The target was a tautomerase from Hyphomicrobiales, possibly a single domain of the full protein. Its site combined two helical stretches with the loops beside them, and the binder was an antibody Fv made of a heavy and a light chain.

Target sequence: MPLLKIHTIEGRTSEEISTLLDVLHRAMVDSFGVPEDDRYQILSQHPADHLRALDTGLGFTRTKKFVLVEIVSRPRPRAQKELFYEKACSGLLRACGIGSTDVMFTFVTNSDEDWSFGLGQAQFLTGAL

Starting Fv: VH: EVQLQQSGAELVRPGALVKLSCKASGFIFRYLTLHWVKQRPEQGLEWIGWIIVPDGDAIYDPRFRGKASITADTSSNTAYLQLSSLTSEDAAVYYCATDPEGYRPDGGYWGQGTTLTVSA VL: DIQMTQSPSSLFASLGGKVTITCKASQDINGFLAWFQHKPGKGPRLLIHYTSTLQPGIPSRFSGSGSGRDYSFSISNLEPEDIATYYCLQYDNYWTFGGGTKLEIK

Here is the predicted structure of the unmutated complex.
């Protein structure tokens, strides 16, 4: 049940945004093996001077196509995370024209008790999930 | 009921090909990651690889590339392990398994195992 | 390529006693370690996942602990049905099994 927070630089159309979000969702399903209807995405578009990303000395250049994907999730194995980076980057290039040097990921790990999907209940603790 | 039901014992000749099956009951099959594991007598458990069913692609331990082929059939809720060019080193019990942590039902299910014997 | 070193390879213990088995990973596996019981003629049985979480129906006399590279598994109040081979499994980066520990009860 991951929550994806996606940060972009402004300038994309609604259709471009929809394609980007669909690509990330497909990559998540195919890497984590979760239900297709586990979809929680927040997209934020930022003025260019409000989103600053360098290369951490890795030797590549970011463009205005830069995308930061923050994944809030219960613990996930390394293999699932690495598969997600690979599949997401492949899909973003193929469907959106976004090169991998413009894509950054970070996971924020939490626990069962940190989720309430509604009804004022923690569904991972009640056994509903 | 939730179970992984594997195909029966196989006796095959060296150089032959065999296809083992693992039928998943009580799972939502398209959510599964299915693993195959080899156990030779007096030797431990060796991971062969997995298939993430929604992805449809298999990943293998390097020791089994070119030996093993893992597939899944969503119409029959069945995963398969194909072993080619059989030798005495392939004689073992083969298990299918789900991840230790699974999306409903709870993870950590194993099949009963399939004994593969390669004739002398 | 994560290697798992499981110790000891065999154990002898008394009914009602306690045993401890360890697994050491070649790199940090972030708590993604499971423990299995395996008896001849049956498929392995998952006892514990994510270091210390007992599977439903597993008695509390089974326990697990650890972090990083170093993990332990204990059985207290040993019973005759505990005669089996026990394995650890790291599942952080694909799967790697420990070498196994054969438990015998005198």
């Amino acid at each position: 049940m991951p929550l994806l927070k996606i940060h972009t630089i402004e300038g994309r159309t609604s259709e471009e945004i929809s394609t980007l979000l669909d690509v990330l969702h497909r990559a998540m399903v195919d890497s984590f093996g979760v239900p297709e209807d586990d979809r929680y995405q927040i997209l934020s578009q930022h003025p260019a001077d409000h989103l600053r990303a360098l290369d951490t000395g890795l030797g590549f250049t970011r463009t205005k196509k830069f995308v930061l994907v923050e994944i809030v999730s219960r613990p996930r194995p390394r293999a699932q995370k690495e598969l997600f980076y690979e599949k997401a980057c492949s899909g973003l290039l193929r469907a959106c024209g976004i090169g991998s040097t413009d894509v950054m990921f970070t996971f924020v790990t939490n626990s069962d008790e940190d989720w309430s999907f509604g009804l004022g209940q923690a569904q991972f603790l009640t056994g509903a999930l | 009921e939730v179970q992984l039901q594997q195909s029966g014992a196989e006796l095959v000749r060296p150089g032959a090909l065999v296809k083992l099956s693992c039928k998943a009951s009580g799972f939502i099959f398209r959510y599964l990651t299915l693993h195959w594991v080899k156990q030779r007598p007096e030797q431990g458990l060796e991971w062969i690889g997995w298939i993430i069913v929604p992805d449809g692609d298999a990943i293998y331990d390097p020791r089994f590339r070119g030996k093993a082929s893992i597939t899944a059939d969503t119409s029959s809720n069945t995963a398969y392990l194909q072993l080619s060019s059989l030798t005495s080193e392939d004689a073992a019990v083969y298990y299918c398994a789900t991840d230790p942590e699974g999306y409903r039902p709870d993870g950590g299910y194993w099949g009963q195992g399939t004994t593969l014997t390669v004739s002398a | 390529d994560i290697q798992m070193t499981q110790s000891p390879s065999s154990l002898f213990a008394s009914l009602g006693g306690k045993v401890t088995i360890t697994c050491k990973a070649s790199q940090d596996i972030n708590g993604f370690l499971a423990w299995f019981q395996h008896k001849p003629g049956k498929g392995p049985r998952l006892l514990i996942h994510y270091t210390s979480t007992l599977q439903p129906g597993i008695p509390s006399r089974f326990s697990g602990s650890g972090s990083g590279r170093d993990y332990s598994f204990s059985i207290s109040n040993l019973e005759p049905e505990d005669i089996a081979t026990y394995y650890c499994l790291q599942y952080d980066n694909y799967w790697t099994f420990g070498g196994g520990t054969k438990l015998e009860i005198k």

All structures and binding outcomes described here were computed predictions, not measurements. Numbering runs sequentially along each chain. Binder residues are marked heavy or light, and all others belong to the target.

At the start, light F32 lay against P75, R76 and P77, light D92 formed backbone hydrogen bonds with R78 and A79, and light Y94 rested on A79. Heavy Y31 and heavy Y103 met P35, heavy W50 covered L83, and heavy D55 formed a salt bridge with K87. Each step was made from the baseline, the best design up to that point.

The first step introduced heavy P54I, heavy D55W, light F32P and light Y94I, and predicted binding became far looser. The variant could not be placed reliably on the target, so its contacts were unknown. It had given up the acidic partner of K87 and two aromatic rings facing P75 through A79, any of which might have mattered. The starting design remained the baseline.

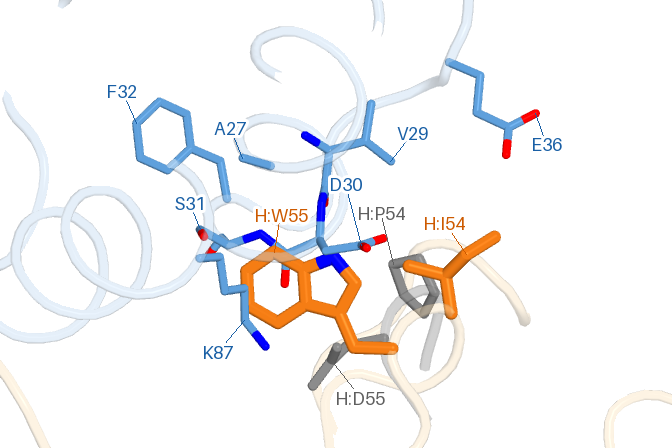
Heavy D55W and heavy P54I are overlaid on the earlier pose near target V29, D30 and K87, with old side chains gray, new ones orange and target residues blue. The close-ups each come from a single predicted structure, whose polar contacts are dashed; the text counts only contacts that most of the models share.

For heavy I52L with light N93T, the computed outcome against the baseline was a large loss. Heavy I52 had grazed target D30, S31 and L83, while light N93 had leaned on R78. Both changes altered branching near the backbone, but those modest contacts did not explain why no dependable pose emerged. Neither was kept.

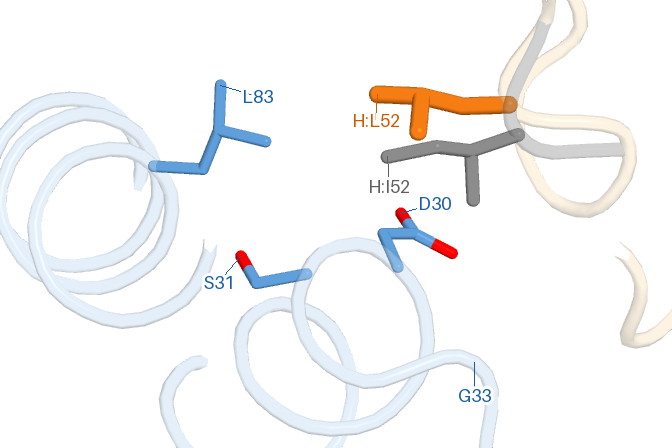
Heavy I52L is shown with target D30, S31, G33 and L83.

Heavy Y31S was worth a look, because it improved predicted binding. Serine preserved the contact with P35. Elsewhere, heavy Y103 left M1 and D38 to hydrogen-bond with R74, heavy G102 gained a backbone hydrogen bond to Q80, and heavy P105 settled against P77. The smaller side chain may have let the neighboring loops sit more comfortably. This variant became the baseline.

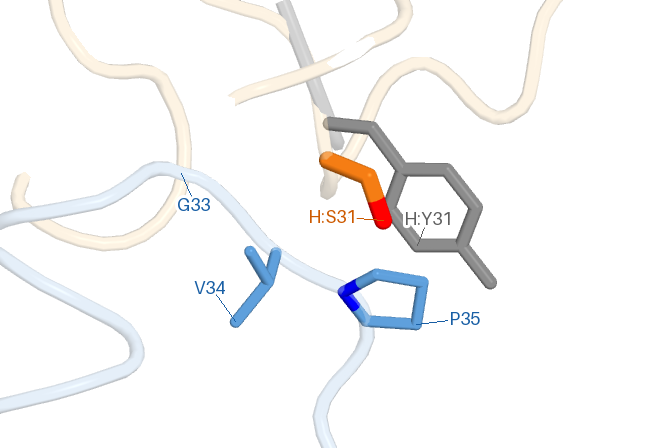
Heavy Y31S is shown beside target G33, V34 and P35.

The modelled affinity of the variant with heavy P54N, heavy G102N, light F32W and light Y94W came out far behind. The original residues had touched V29, Q80, the P75 loop and A79, respectively, and their replacements yielded no trustworthy complex. Crowding by the larger side chains was one possible cause. The baseline stood.

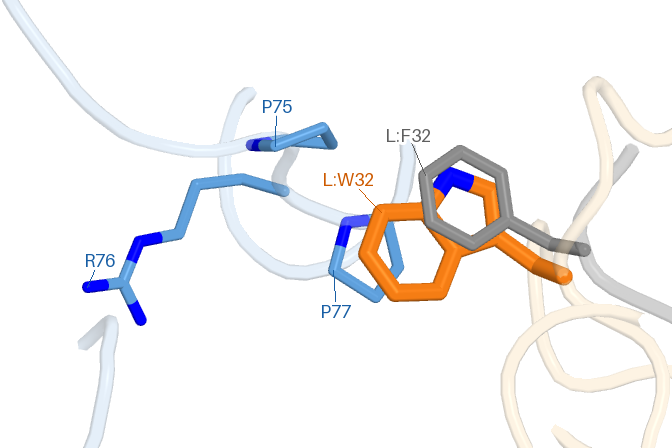
Light F32W is shown with target P75, R76 and P77.

When heavy R30K and light N93Y were introduced, the prediction was tighter binding. Heavy K30 brushed V34, where arginine had made no lasting contact. Light Y93 lay across both R78 and A79, whereas asparagine had reached only R78. A broad ring plausibly suited this end of the helix, although the step did not separate the two contributions. Both changes entered the baseline.

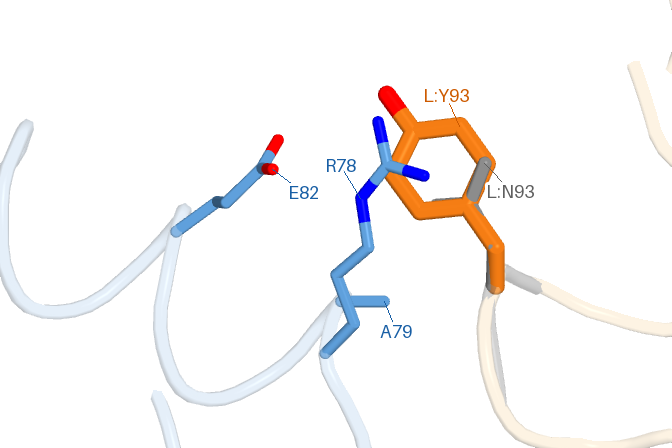
Light N93Y is shown near target R78, A79 and E82.

The predicted outcome for heavy L32A with light T51A was roughly a wash. Heavy L32 had only skimmed G33, a touch that alanine lost, and light position 51 made no persistent contact in either form. Neither side chain appeared to contribute much to the interface, and the baseline was left unchanged.

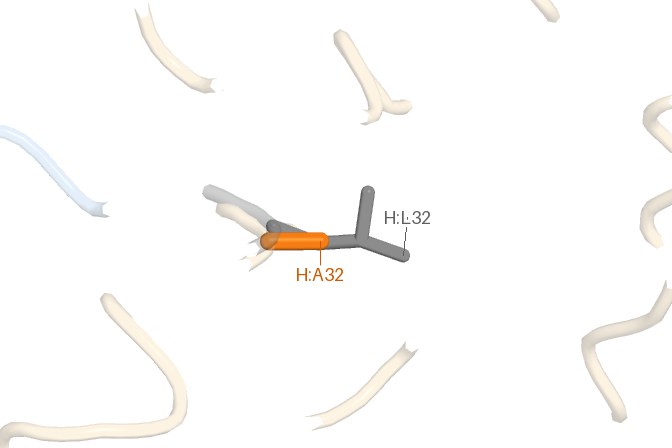
Heavy L32A is shown with no target residue near enough to draw.

Heavy S31L with light D92E merited attention because it greatly impaired modelled binding. Leucine kept P35 but lost V34, which serine had by then been touching. Glutamate retained the backbone hydrogen bonds and added packing against P77 and R78. The Fv shifted, gaining contacts with K87, G127 and L129 while losing others with V29, R74 and Q80. The longer side chains may have displaced a better fit, and both were discarded.

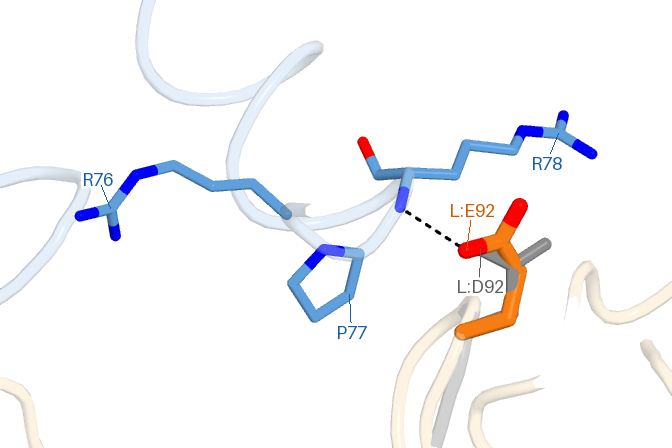
Light D92E is shown beside target R76, P77 and R78.

Set against the baseline, the predicted affinity of the reversal heavy S31Y came out behind. Tyrosine touched V34 and P35 just as serine did, so the contacts alone did not explain the difference. Still, the exchange had now been made alone in both directions, and both results suggested a preference for the smaller residue. Serine stayed.

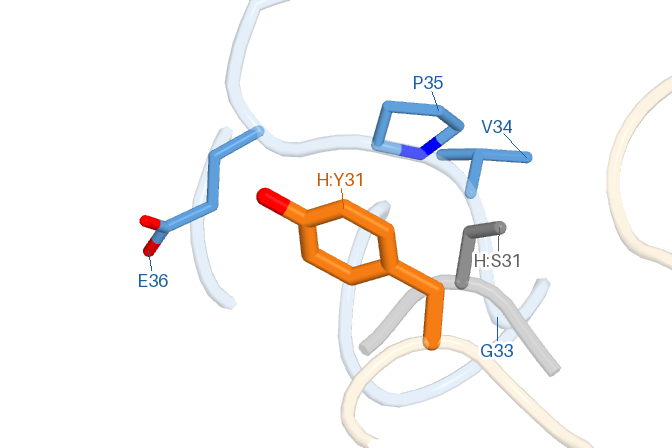
Heavy S31Y is shown against target G33 through E36.

Introducing light Y93Q gave looser computed binding. Glutamine only grazed R78 and A79, where the ring had rested firmly. R78 picked up a backbone hydrogen bond from light D28 and a salt bridge with light D92, but these apparently did not compensate. This single change pointed to the value of the aromatic packing, and tyrosine was retained.

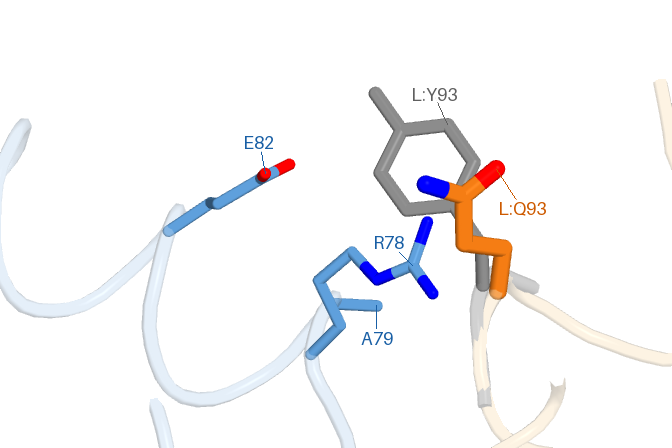
Light Y93Q is shown with target R78, A79 and E82.

With the baseline as the comparison, the predicted outcome for heavy I52K and heavy P54K was a large loss. Heavy K52 replaced several glancing contacts with packing against L83 and a hydrogen bond to the backbone of target S31. Heavy K54 traded proline's contacts with V29 and G33 for salt bridges to D30 and E36, but approached the positive R26. The Fv moved, and heavy S31 lost V34 and P35. Repulsion and displacement may have outweighed the new bonds, and the pair was dropped.

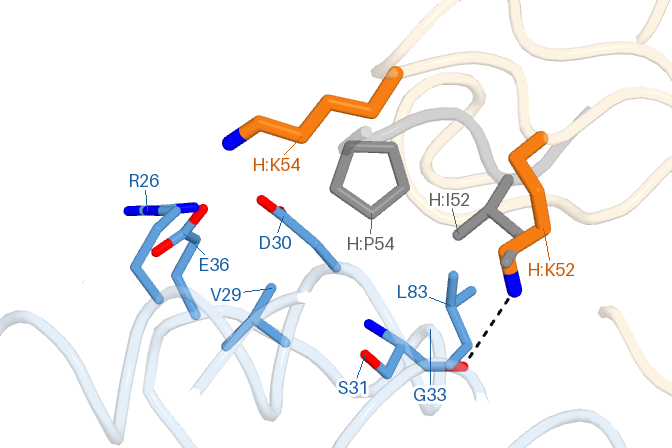
Heavy P54K and heavy I52K are shown among target R26, D30, S31, E36 and L83.

The combination of heavy S31K, light Y91G, light D92L and light Y93L deserved a look, as it sharply weakened predicted binding. It rewrote three consecutive light residues facing P77 through A79 and put a long, charged side chain where serine had met V34 and P35. No reliable arrangement was found and no single cause could be assigned. The baseline held.

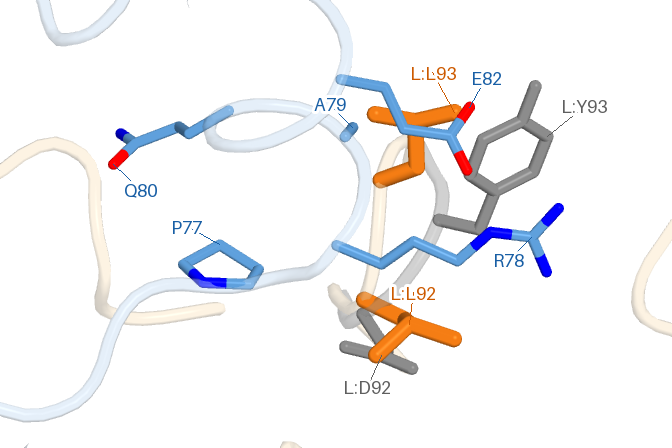
Light D92L and light Y93L are overlaid on the earlier pose near target P77, R78, A79 and E82.

The expected affinity of the variant carrying heavy S31Y, heavy I52V, heavy Y103S and light Y93R fell far behind. Its pose was unresolved. It lacked the rings that had met R74, R78 and A79, and restored the disfavored heavy Y31. An arginine next to target R78 might also have been repelled. None of the changes was carried forward.

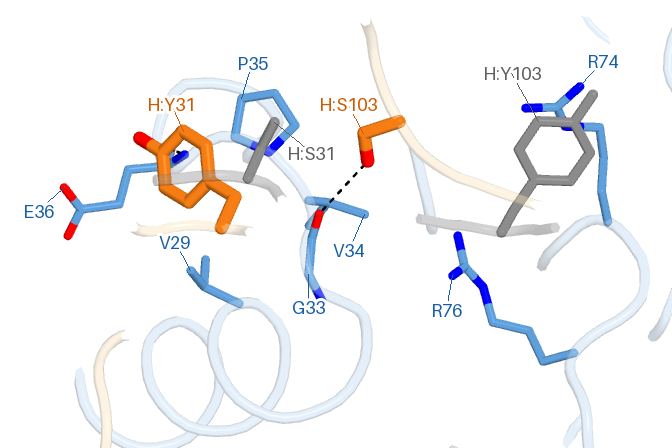
Heavy S31Y and heavy Y103S are shown with target V34, P35, R74 and R76.

On introducing heavy I52F, heavy G102A, light D92R and light Y93H, modelled binding became much looser. The new contacts could not be established. The heavy changes added bulk at positions that had been near D30 and Q80, while the light changes reversed a charge beside R78 and replaced the tyrosine resting on it. Crowding and repulsion were both plausible, and the set was rejected.

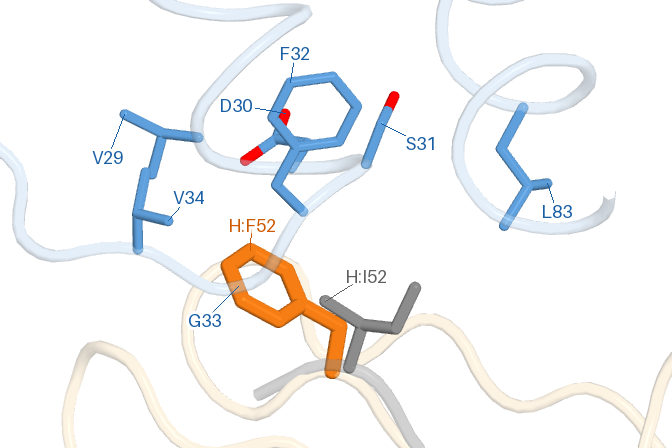
Heavy I52F is overlaid on the earlier pose near target D30, S31, G33 and L83.

For heavy S31W, heavy Y103D, light F32P and light Y94E, the computed outcome was a steep loss. Rings that had met R74, the P75 loop and A79 were removed together, and a very large residue replaced the serine facing P35. Lost packing could have contributed, though there was no credible pose to inspect. The baseline was kept.

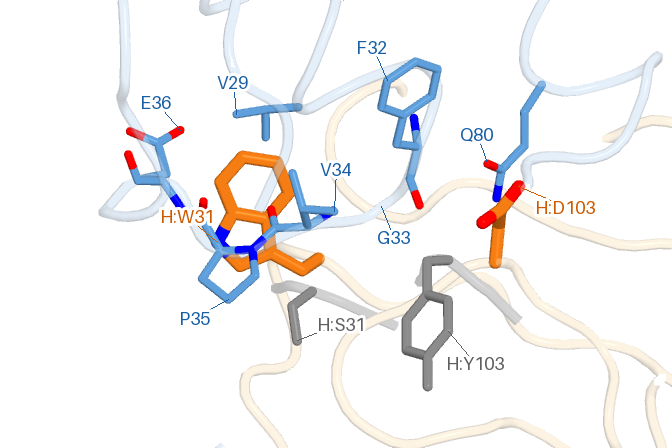
Heavy S31W and heavy Y103D are overlaid on the earlier pose near target V34, P35 and Q80.

The set of heavy P54S, heavy I59H, heavy P105R and light G31N was worth examining, because it improved predicted binding. Heavy S54 exchanged packing against V29 and G33 for a hydrogen bond to D30, and heavy R105 gave up P77 for a hydrogen bond to the G127 backbone. Heavy H59 lost a faint touch on L83, and light position 31 still made no steady contact.

As the Fv shifted, heavy I52 closed on D30, heavy D57 formed a salt bridge with K87, heavy Y103 moved from R74 to P35, and heavy G102 lost its bond to Q80. The new hydrogen-bond donors plausibly suited the target's acidic side chain and exposed backbone, but no change could be credited alone. All four joined the baseline.

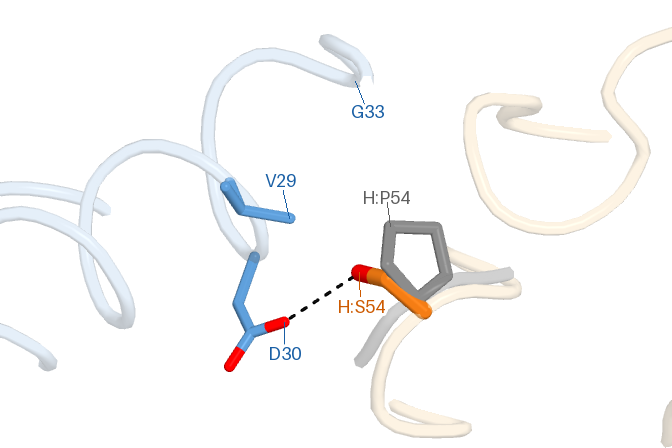
Heavy P54S is shown beside target V29, D30 and G33.

Against that baseline, the predicted affinity of the variant with heavy S31Y, heavy S54G, light F32S and light Y93S came out far behind. It removed the hydroxyl bonded to D30, the ring over P75 through P77, and the tyrosine that by then also hydrogen-bonded to E82, while returning bulk beside P35. Any of these might have accounted for its uncertain placement, and the changes were set aside.

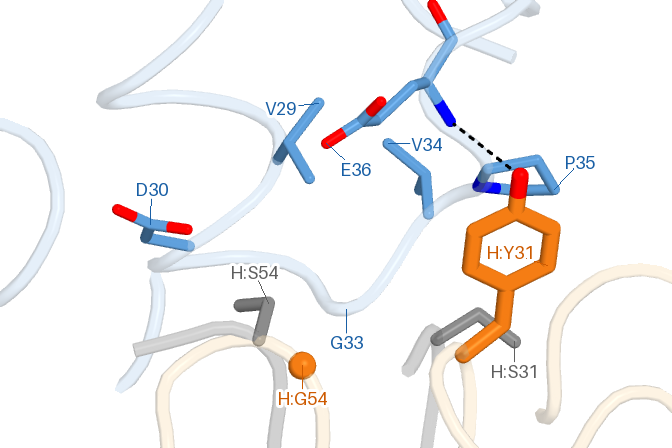
Heavy S31Y and heavy S54G are shown with target D30, V34 and P35.

The best design overall therefore carried heavy R30K, Y31S, P54S, I59H and P105R, together with light G31N and N93Y. Its predicted binding was far better than that of the starting Fv, and its interface was modelled with confidence.

Final Fv: VH: EVQLQQSGAELVRPGALVKLSCKASGFIFKSLTLHWVKQRPEQGLEWIGWIIVSDGDAHYDPRFRGKASITADTSSNTAYLQLSSLTSEDAAVYYCATDPEGYRRDGGYWGQGTTLTVSA VL: DIQMTQSPSSLFASLGGKVTITCKASQDINNFLAWFQHKPGKGPRLLIHYTSTLQPGIPSRFSGSGSGRDYSFSISNLEPEDIATYYCLQYDYYWTFGGGTKLEIK

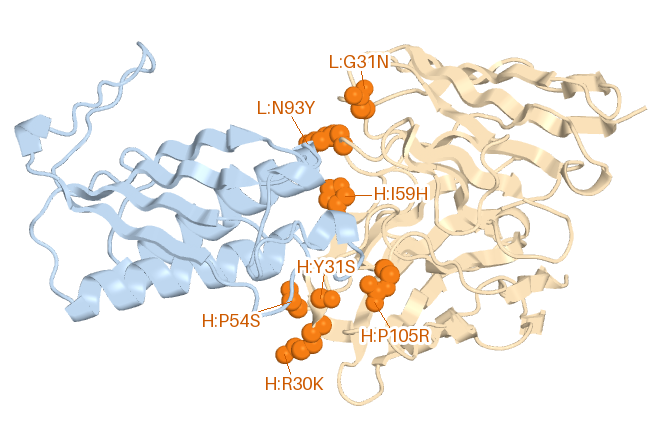
The whole final complex is shown with the target pale blue, the binder pale orange and side chains that differ from the start as orange spheres.

Along target P75 through A79, the predictions favored aromatic cover from light F32, Y50, Y93 and Y94, surrounding the backbone hydrogen bonds of light D92. Of these, only light Y93 was tested alone. Opposite V34 and P35 they favored a small serine at heavy 31, with the ring of heavy Y103 nearby. The preferred design also set heavy W50 against L83, offered D30 a hydroxyl from heavy S54, met K87 with acidic heavy D55 and D57, and reached the target's tail with heavy R104 and R105, though these contributions were not isolated.

The predictions disfavored bulk at heavy 31 and loss of the tyrosine at light 93. On the weaker evidence of combined changes, they also argued against paired lysines at heavy 52 and 54, positive charge beside R78, and stripping several aromatic rings from the interface at once.